The target is a HigA2-like protein with a helix-turn-helix domain, from Gammaproteobacteria. The site spans several helical stretches and adjoining loops, where exposed backbone and hydrophobic side chains lie among acidic residues.

Target sequence: MIEIEESSGNVYDDLGMDNAIDMSAKSELATKMNEVIKARRLTHVQASEIMGLSQATISGILRGDFRDVGEARMKECLSLLEHDIPDQ

The binder is a nanobody, starting from this sequence: QVQLVESGGGLVQAGGSLRLSCAASGITLSSYWNGWYRQAPGKERELVAGIRPRSSRTYYADSVKGRFTISRDNAKNTVYLQMNSLKPEDTAVYYCAALSPSDNSYDYWGQGTQVTVSS

Predicted starting complex, target first:
Amino acid sequence: MIEIEESSGNVYDDLGMDNAIDMSAKSELATKMNEVIKARRLTHVQASEIMGLSQATISGILRGDFRDVGEARMKECLSLLEHDIPDQ
Amino acid sequence: QVQLVESGGGLVQAGGSLRLSCAASGITLSSYWNGWYRQAPGKERELVAGIRPRSSRTYYADSVKGRFTISRDNAKNTVYLQMNSLKPEDTAVYYCAALSPSDNSYDYWGQGTQVTVSS
């Protein structure tokens, strides 16, 4: 479970670092991905097949280990999760 | 040795059609997530269409939905992108990808095929 500290709403920004905006964006994307996976009751195997990501990468993202995953790739994966509707 | 070889690109007038092919060797495409990506000069690579492993379920970017169709022929180990109603903004190098959902496999990419849509 990814949890964002509430001290300022963005713990990376409290450190005054330029990359804080990038990591905050990735954290929001990861939170949304986790919410979709939970709402659809997807296993990590099922999520892997929807997104074309390995299970290890998904597990890393969901625990906050996404520094080496591009923001564009994370947006793409969230879109894949959100638009993968069997009968729509 | 794994290879993905794209073909079918070229110059076409706006409103026209092209069919891209991606023939794979060294892997079974249906075991992978198959996608078509594109990259125009000065822009980031973007996902255009995808098809899930061992499934007929597909994905399309909003900009191509209704105009492009991805399909896979398992007997020929080939994935296709049918591109209709082409627009100048579809001009890009198109890449075939086979992305692994498994921790034990690599992702594979083709070398790309140029699509140019003239007005």

All structures and binding effects described here are computed, and none has been measured. Numbering runs sequentially along each chain, without an antibody scheme.

The nanobody uses its three binding loops, CDR1 to CDR3, along with framework residues Tyr37 and Leu47, which both meet target Glu76. Each trial modifies the best design so far, called the reference, and is compared with it.

## Trial 1: Trp33 and Asp103

Changing binder Trp33 to Phe and Asp103 to Thr is expected to hurt badly. In CDR1, Trp33 hydrogen-bonds to the backbone of target Ile50, which Phe cannot do. In CDR3, Asp103 bonds to target Ser54 and the backbone of Gln55 and Ala56. The variant has no reliable pose, and either loss could be responsible.

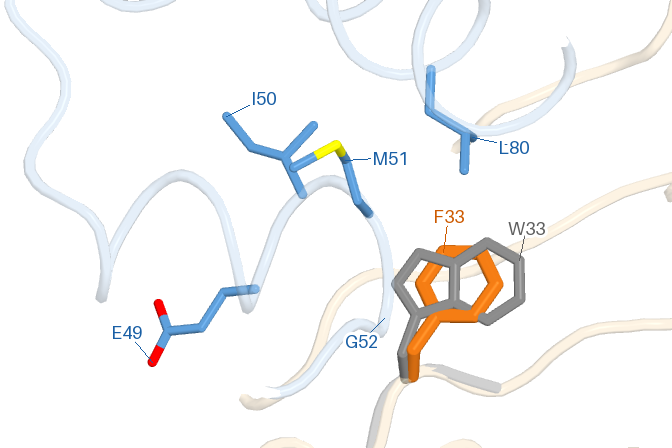
Trp33 to Phe, overlaid on the reference pose near target Ile50 and Leu80, with the old side chain gray, the new one orange and target residues blue. Each close-up shows one of several predicted models, with close polar atoms joined by dashes; the text counts only contacts that most of the models share.

## Trial 2: Pro53 and Pro101

Pro53 to Asn in CDR2, with Pro101 to Met in CDR3, is expected to hurt greatly. Both prolines rest against target Glu49, and Pro101 also meets target Ser48. No dependable pose emerges, perhaps because removing rigid rings loosens the loops.

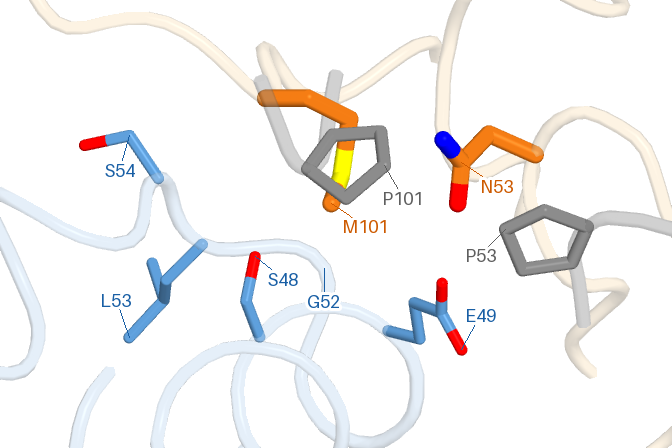
Pro53 to Asn and Pro101 to Met beside target Ser48 and Glu49.

## Trial 3: Arg52 and Asp103

Here Arg52 to Gly joins Asp103 to Glu, and the pair is expected to hurt severely. Arg52, in CDR2, lies along target Glu49 and Ile50 and forms a salt bridge with target Asp84. Glycine offers neither reach nor charge, and the longer Glu may misplace the acid group, though the variant cannot be confidently placed.

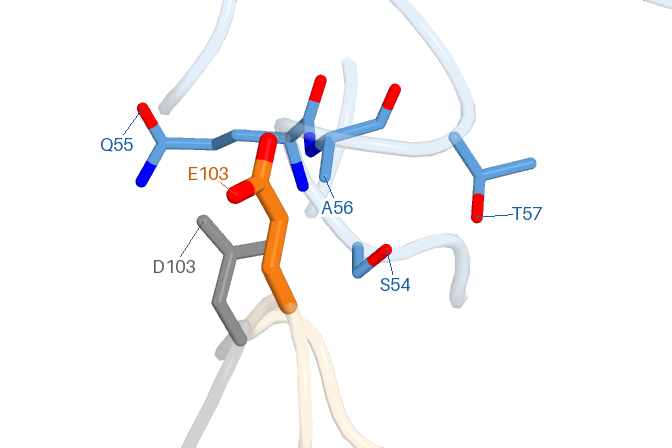
Asp103 to Glu, overlaid on the reference pose near target Ser54, Gln55 and Ala56.

## Trial 4: Ser55, Ser100 and Asn104

Together, Ser55 to Gly, Ser100 to Glu and Asn104 to Thr are expected to hurt a great deal. Binder Ser55 (CDR2) and Asn104 (CDR3) have no lasting contacts, and Ser100 only grazes target Gly52 to Ser54. These contacts do not explain why the pose becomes uncertain.

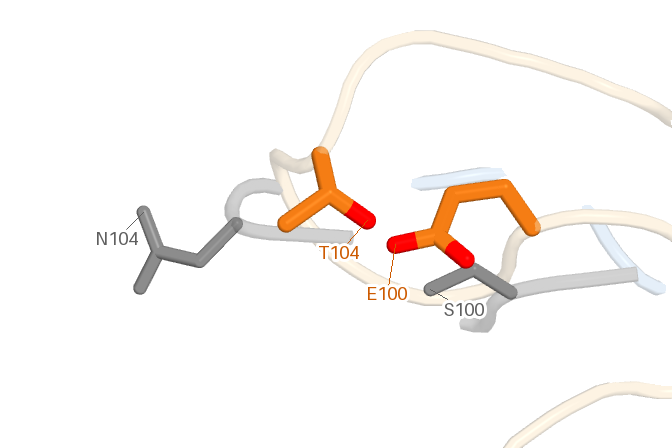
Ser100 to Glu and Asn104 to Thr, with no target residue close enough to draw.

## Trial 5: Arg57, Pro101 and Ser102

Changing Arg57 to Val, Pro101 to Thr and Ser102 to Tyr is expected to help greatly, and this becomes the reference. Thr101 still meets target Ser48 but trades Glu49 for Gly52, while binder positions 57 (CDR2) and 102 (CDR3) remain peripheral. Trp33 gains a hydrogen bond to the backbone of target Glu49, and Asp103 loses its bond to target Ser54. Removing proline may let CDR3 settle better, but no substitution can be credited alone.

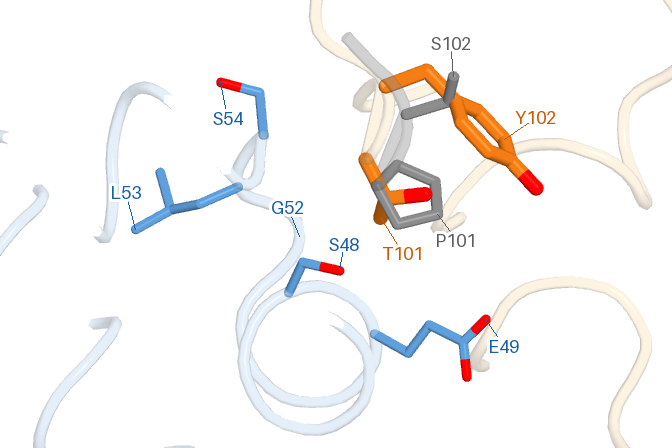
Pro101 to Thr and Ser102 to Tyr near target Ser48, Gly52 and Ser54.

## Trial 6: Arg52 and Thr58

Arg52 to Phe with Thr58 to Arg, both in CDR2, is expected to hurt substantially. The modelled nanobody moves: Phe52 lies against another patch, including target Leu62 and Phe66, and the formerly peripheral position 58 makes a backbone hydrogen bond with target Ser27. Losing the bridge to target Asp84 may release the original pose.

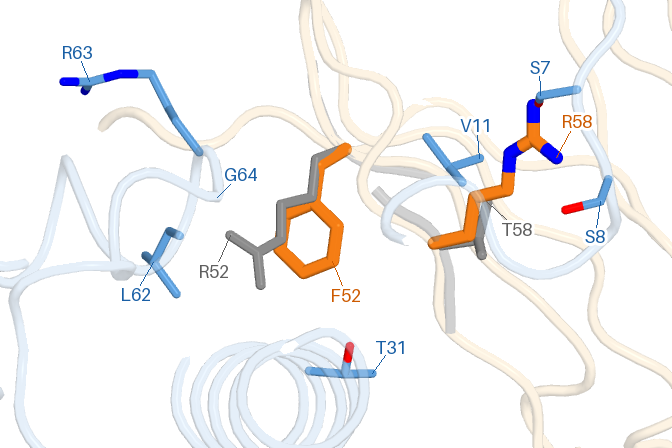
Arg52 to Phe and Thr58 to Arg near target Leu62, Arg63 and Gly64, with the old binder overlaid on the new pose.

## Trial 7: Tyr102 and Asn104

Pairing Tyr102 to Thr with Asn104 to Ser is expected to help, and both carry forward into the reference. Position 102 still only brushes target Ser54, and 104 has no steady partner. The gains are next door: binder Ser100 bonds backbone to backbone with target Ser54, while Thr101 adds a backbone hydrogen bond with target Ser48 and contact with Glu49. Smaller side chains may let the loop sit more snugly.

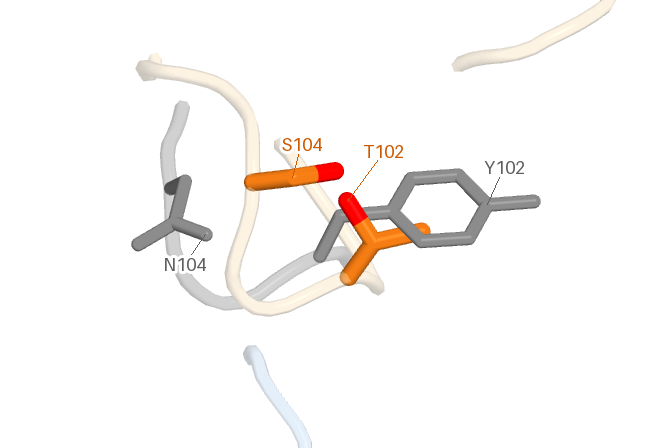
Tyr102 to Thr and Asn104 to Ser, with no target residue within drawing range.

## Trial 8: Tyr59 and Thr102

Tyr59 to Val, alongside Thr102 to Tyr, is expected to hurt badly. In CDR2, Tyr59 hydrogen-bonds to target Ser79 and leans on Leu80 and His83; the shorter Val keeps only Leu80. Other losses include the bond from binder Tyr37 to target Glu76. Tyr102 stays peripheral and featured in an earlier reference, so Val59 seems the likelier cause.

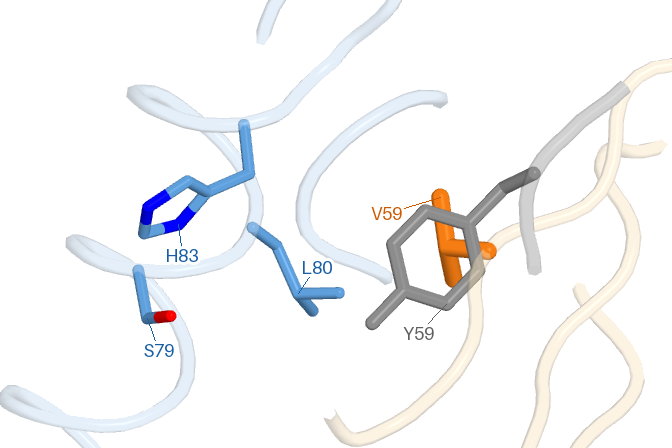
Tyr59 to Val beside target Ser79, Leu80 and His83.

## Trial 9: Ser100 and Thr101

Switching Ser100 to Gln and Thr101 to Glu is expected to hurt sharply. The original pair makes backbone hydrogen bonds with target Ser54 and Ser48, whereas the variant finds no convincing pose. Longer side chains may crowd the loop, and Glu101 may repel target Glu49.

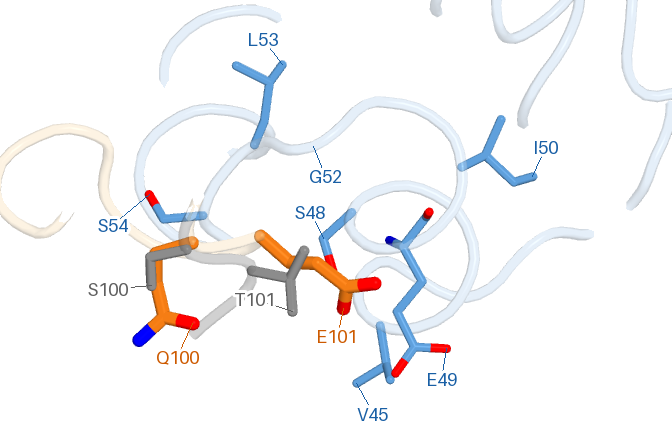
Ser100 to Gln and Thr101 to Glu, overlaid on the reference pose near target Ser48, Glu49 and Ser54.

## Trial 10: Leu99, Ser100 and Thr101

Three adjacent substitutions, Leu99 to Val, Ser100 to Asp and Thr101 to Asn, are expected to hurt greatly. Leu99 and Thr101 both nestle against target Gly52, whose lack of a side chain allows close approach. Reshaping this stretch may spoil that fit, but the new pose is too uncertain to tell.

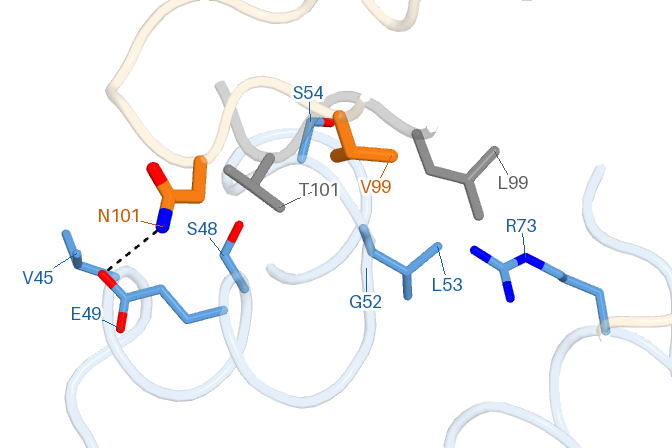
Leu99 to Val and Thr101 to Asn near target Ser48, Gly52 and Arg73.

## Trial 11: Arg52, Ser100 and Thr101

Combining Arg52 to Phe, Ser100 to Gln and Thr101 to His is expected to hurt severely. Phe cannot form the salt bridge to target Asp84, and the others add bulk where CDR3 hugs the target. Either effect could account for the lack of a reliable pose.

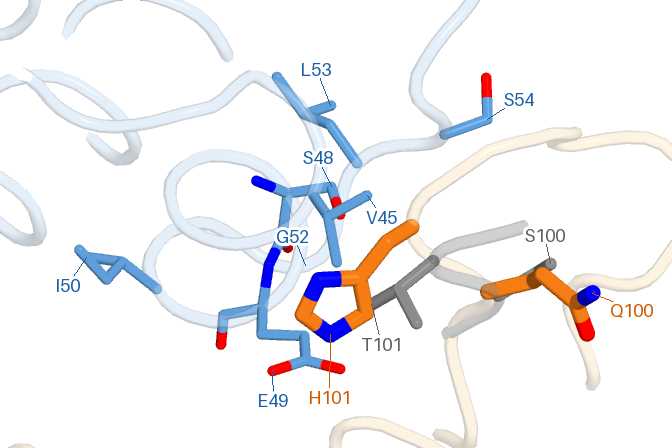
Ser100 to Gln and Thr101 to His, overlaid on the reference pose near target Ser48, Gly52 and Ser54.

## Trial 12: Arg52, Thr102 and Asp103

This trial makes Arg52 to His, Thr102 to Tyr and Asp103 to Val, a set expected to hurt a great deal. Short and mostly neutral, His is probably a poor partner for target Asp84, and Val's side chain cannot bond to the backbone of target Gln55 and Ala56. No clear pose results.

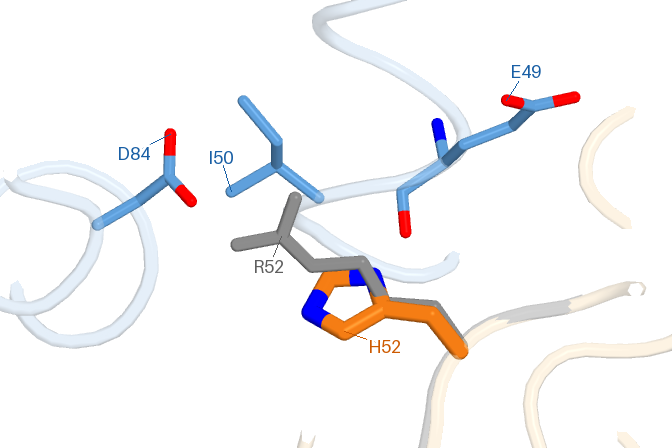
Arg52 to His, overlaid on the reference pose near target Glu49, Ile50 and Asp84.

## Trial 13: Ser100 and Tyr106

Ser100 to Ala with Tyr106 to Lys is expected to make little difference, so the reference stays. Ala100 keeps the bond to target Ser54, which needs only backbone atoms. Position 106 in CDR3 has no stable contact either way, though binder Thr101 loses its bond with target Ser48.

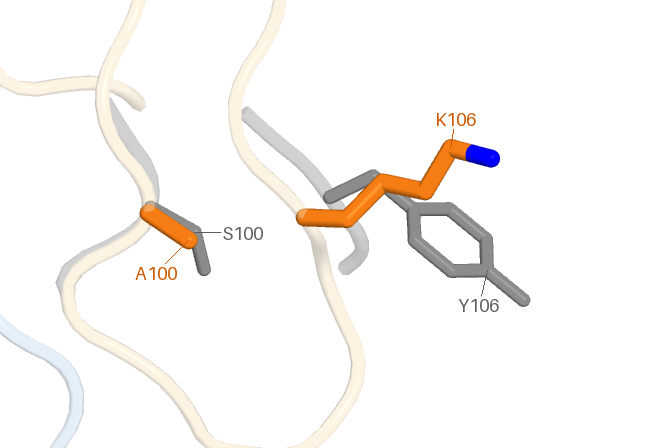
Ser100 to Ala and Tyr106 to Lys, with no target residue near enough to show.

## Trial 14: Trp33 and Pro53

Changing Trp33 to Tyr and Pro53 to Arg is expected to hurt badly. Besides its hydrogen bond, Trp33 covers target Met51, Gly52 and Leu80, which a smaller ring may not span. Arg53 could in principle pair with target Glu49, the proline's neighbor, yet no trustworthy pose appears.

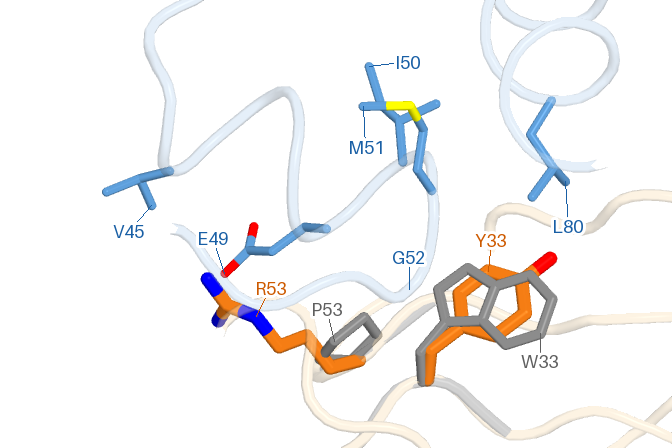
Trp33 to Tyr and Pro53 to Arg, overlaid on the reference pose near target Glu49, Ile50 and Leu80.

## Trial 15: Tyr59 and Thr101

Tyr59 to Phe plus Thr101 to Ala is expected to hurt substantially. Phe59 retains target Leu80 and His83 but lacks the hydroxyl for Ser79. Ala101 loses target Gly52 and the bond with Ser48, and binder Ser100 loses its bond with target Ser54. These hydrogen bonds probably matter, though the two substitutions cannot be separated.

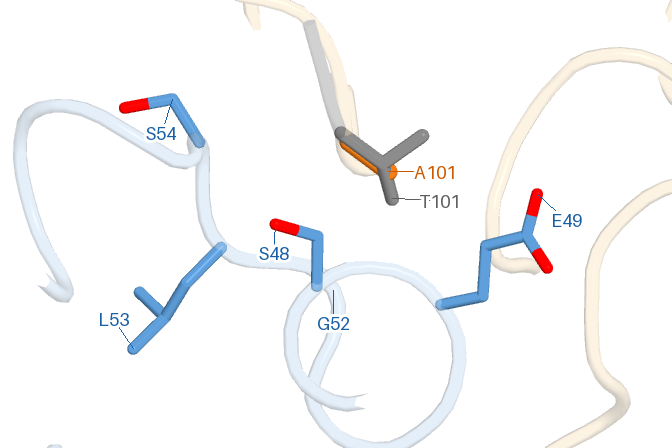
Thr101 to Ala beside target Ser48, Glu49 and Gly52.

## Trial 16: Arg52, Arg54 and Thr101

Taken together, Arg52 to Leu, Arg54 to His and Thr101 to Asn are expected to hurt greatly. The two CDR2 arginines form salt bridges with target Asp84 and Glu49, respectively. The pose becomes unreliable, plausibly through lost charge pairing, although Asn101 may contribute.

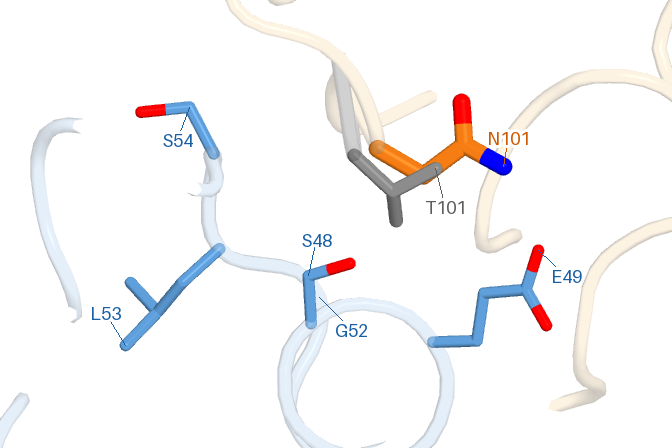
Thr101 to Asn, overlaid on the reference pose near target Ser48, Glu49 and Gly52.

## Trial 17: Trp33 and Asp103

Trp33 to Lys, paired with Asp103 to Thr, is expected to hurt severely. Both original residues hydrogen-bond to target backbone. Flexible Lys lacks tryptophan's flat face and Thr lacks aspartate's charge, which may explain why no firm pose is found.

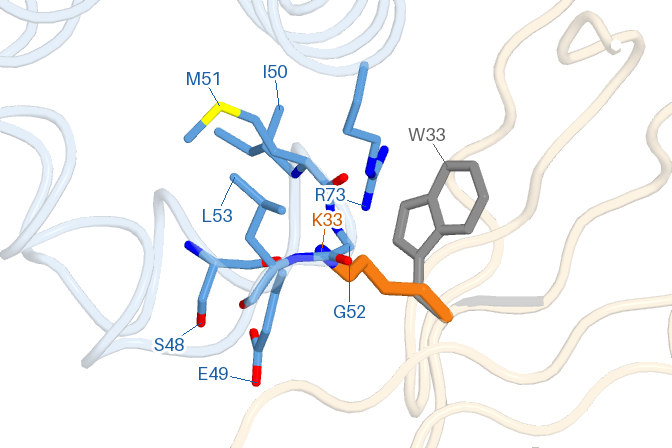
Trp33 to Lys, overlaid on the reference pose near target Ile50, Met51 and Gly52.

## The resulting design

The best design comes from trial 7 and is predicted to be far better than the start. It carries Arg57 to Val, Pro101 to Thr, Ser102 to Thr and Asn104 to Ser.

Final sequence: QVQLVESGGGLVQAGGSLRLSCAASGITLSSYWNGWYRQAPGKERELVAGIRPRSSVTYYADSVKGRFTISRDNAKNTVYLQMNSLKPEDTAVYYCAALSTTDSSYDYWGQGTQVTVSS

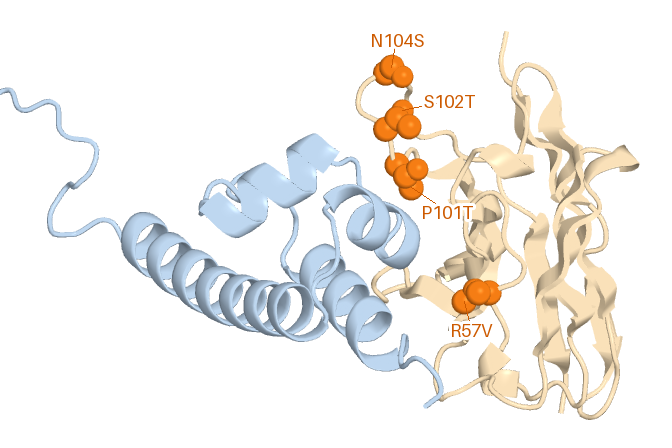
The final complex, with the target pale blue, the binder pale orange and side chains that differ from the start as orange spheres.

## What this target wants

Substitutions always came in groups, so individual preferences are inferences. The predictions favor Trp33 for its broad ring and bond to target backbone, and Tyr59 for both ring and hydroxyl. They favor long, positive Arg52 and Arg54 opposite target Asp84 and Glu49. Binder Pro53 and the unvaried Tyr37 and Leu47 add supporting contacts.

In CDR3, they favor a close fit along target Ser48 to Ala56: hydrophobic Leu99, small Ser or Ala at 100, compact Thr101, and Asp103 to accept backbone hydrogen bonds. Small polar residues at 102 and 104 appear to help indirectly. The predictions argue against shrinking the aromatic anchors, removing the salt bridges, or putting bulky or acidic side chains at binder positions 100 and 101.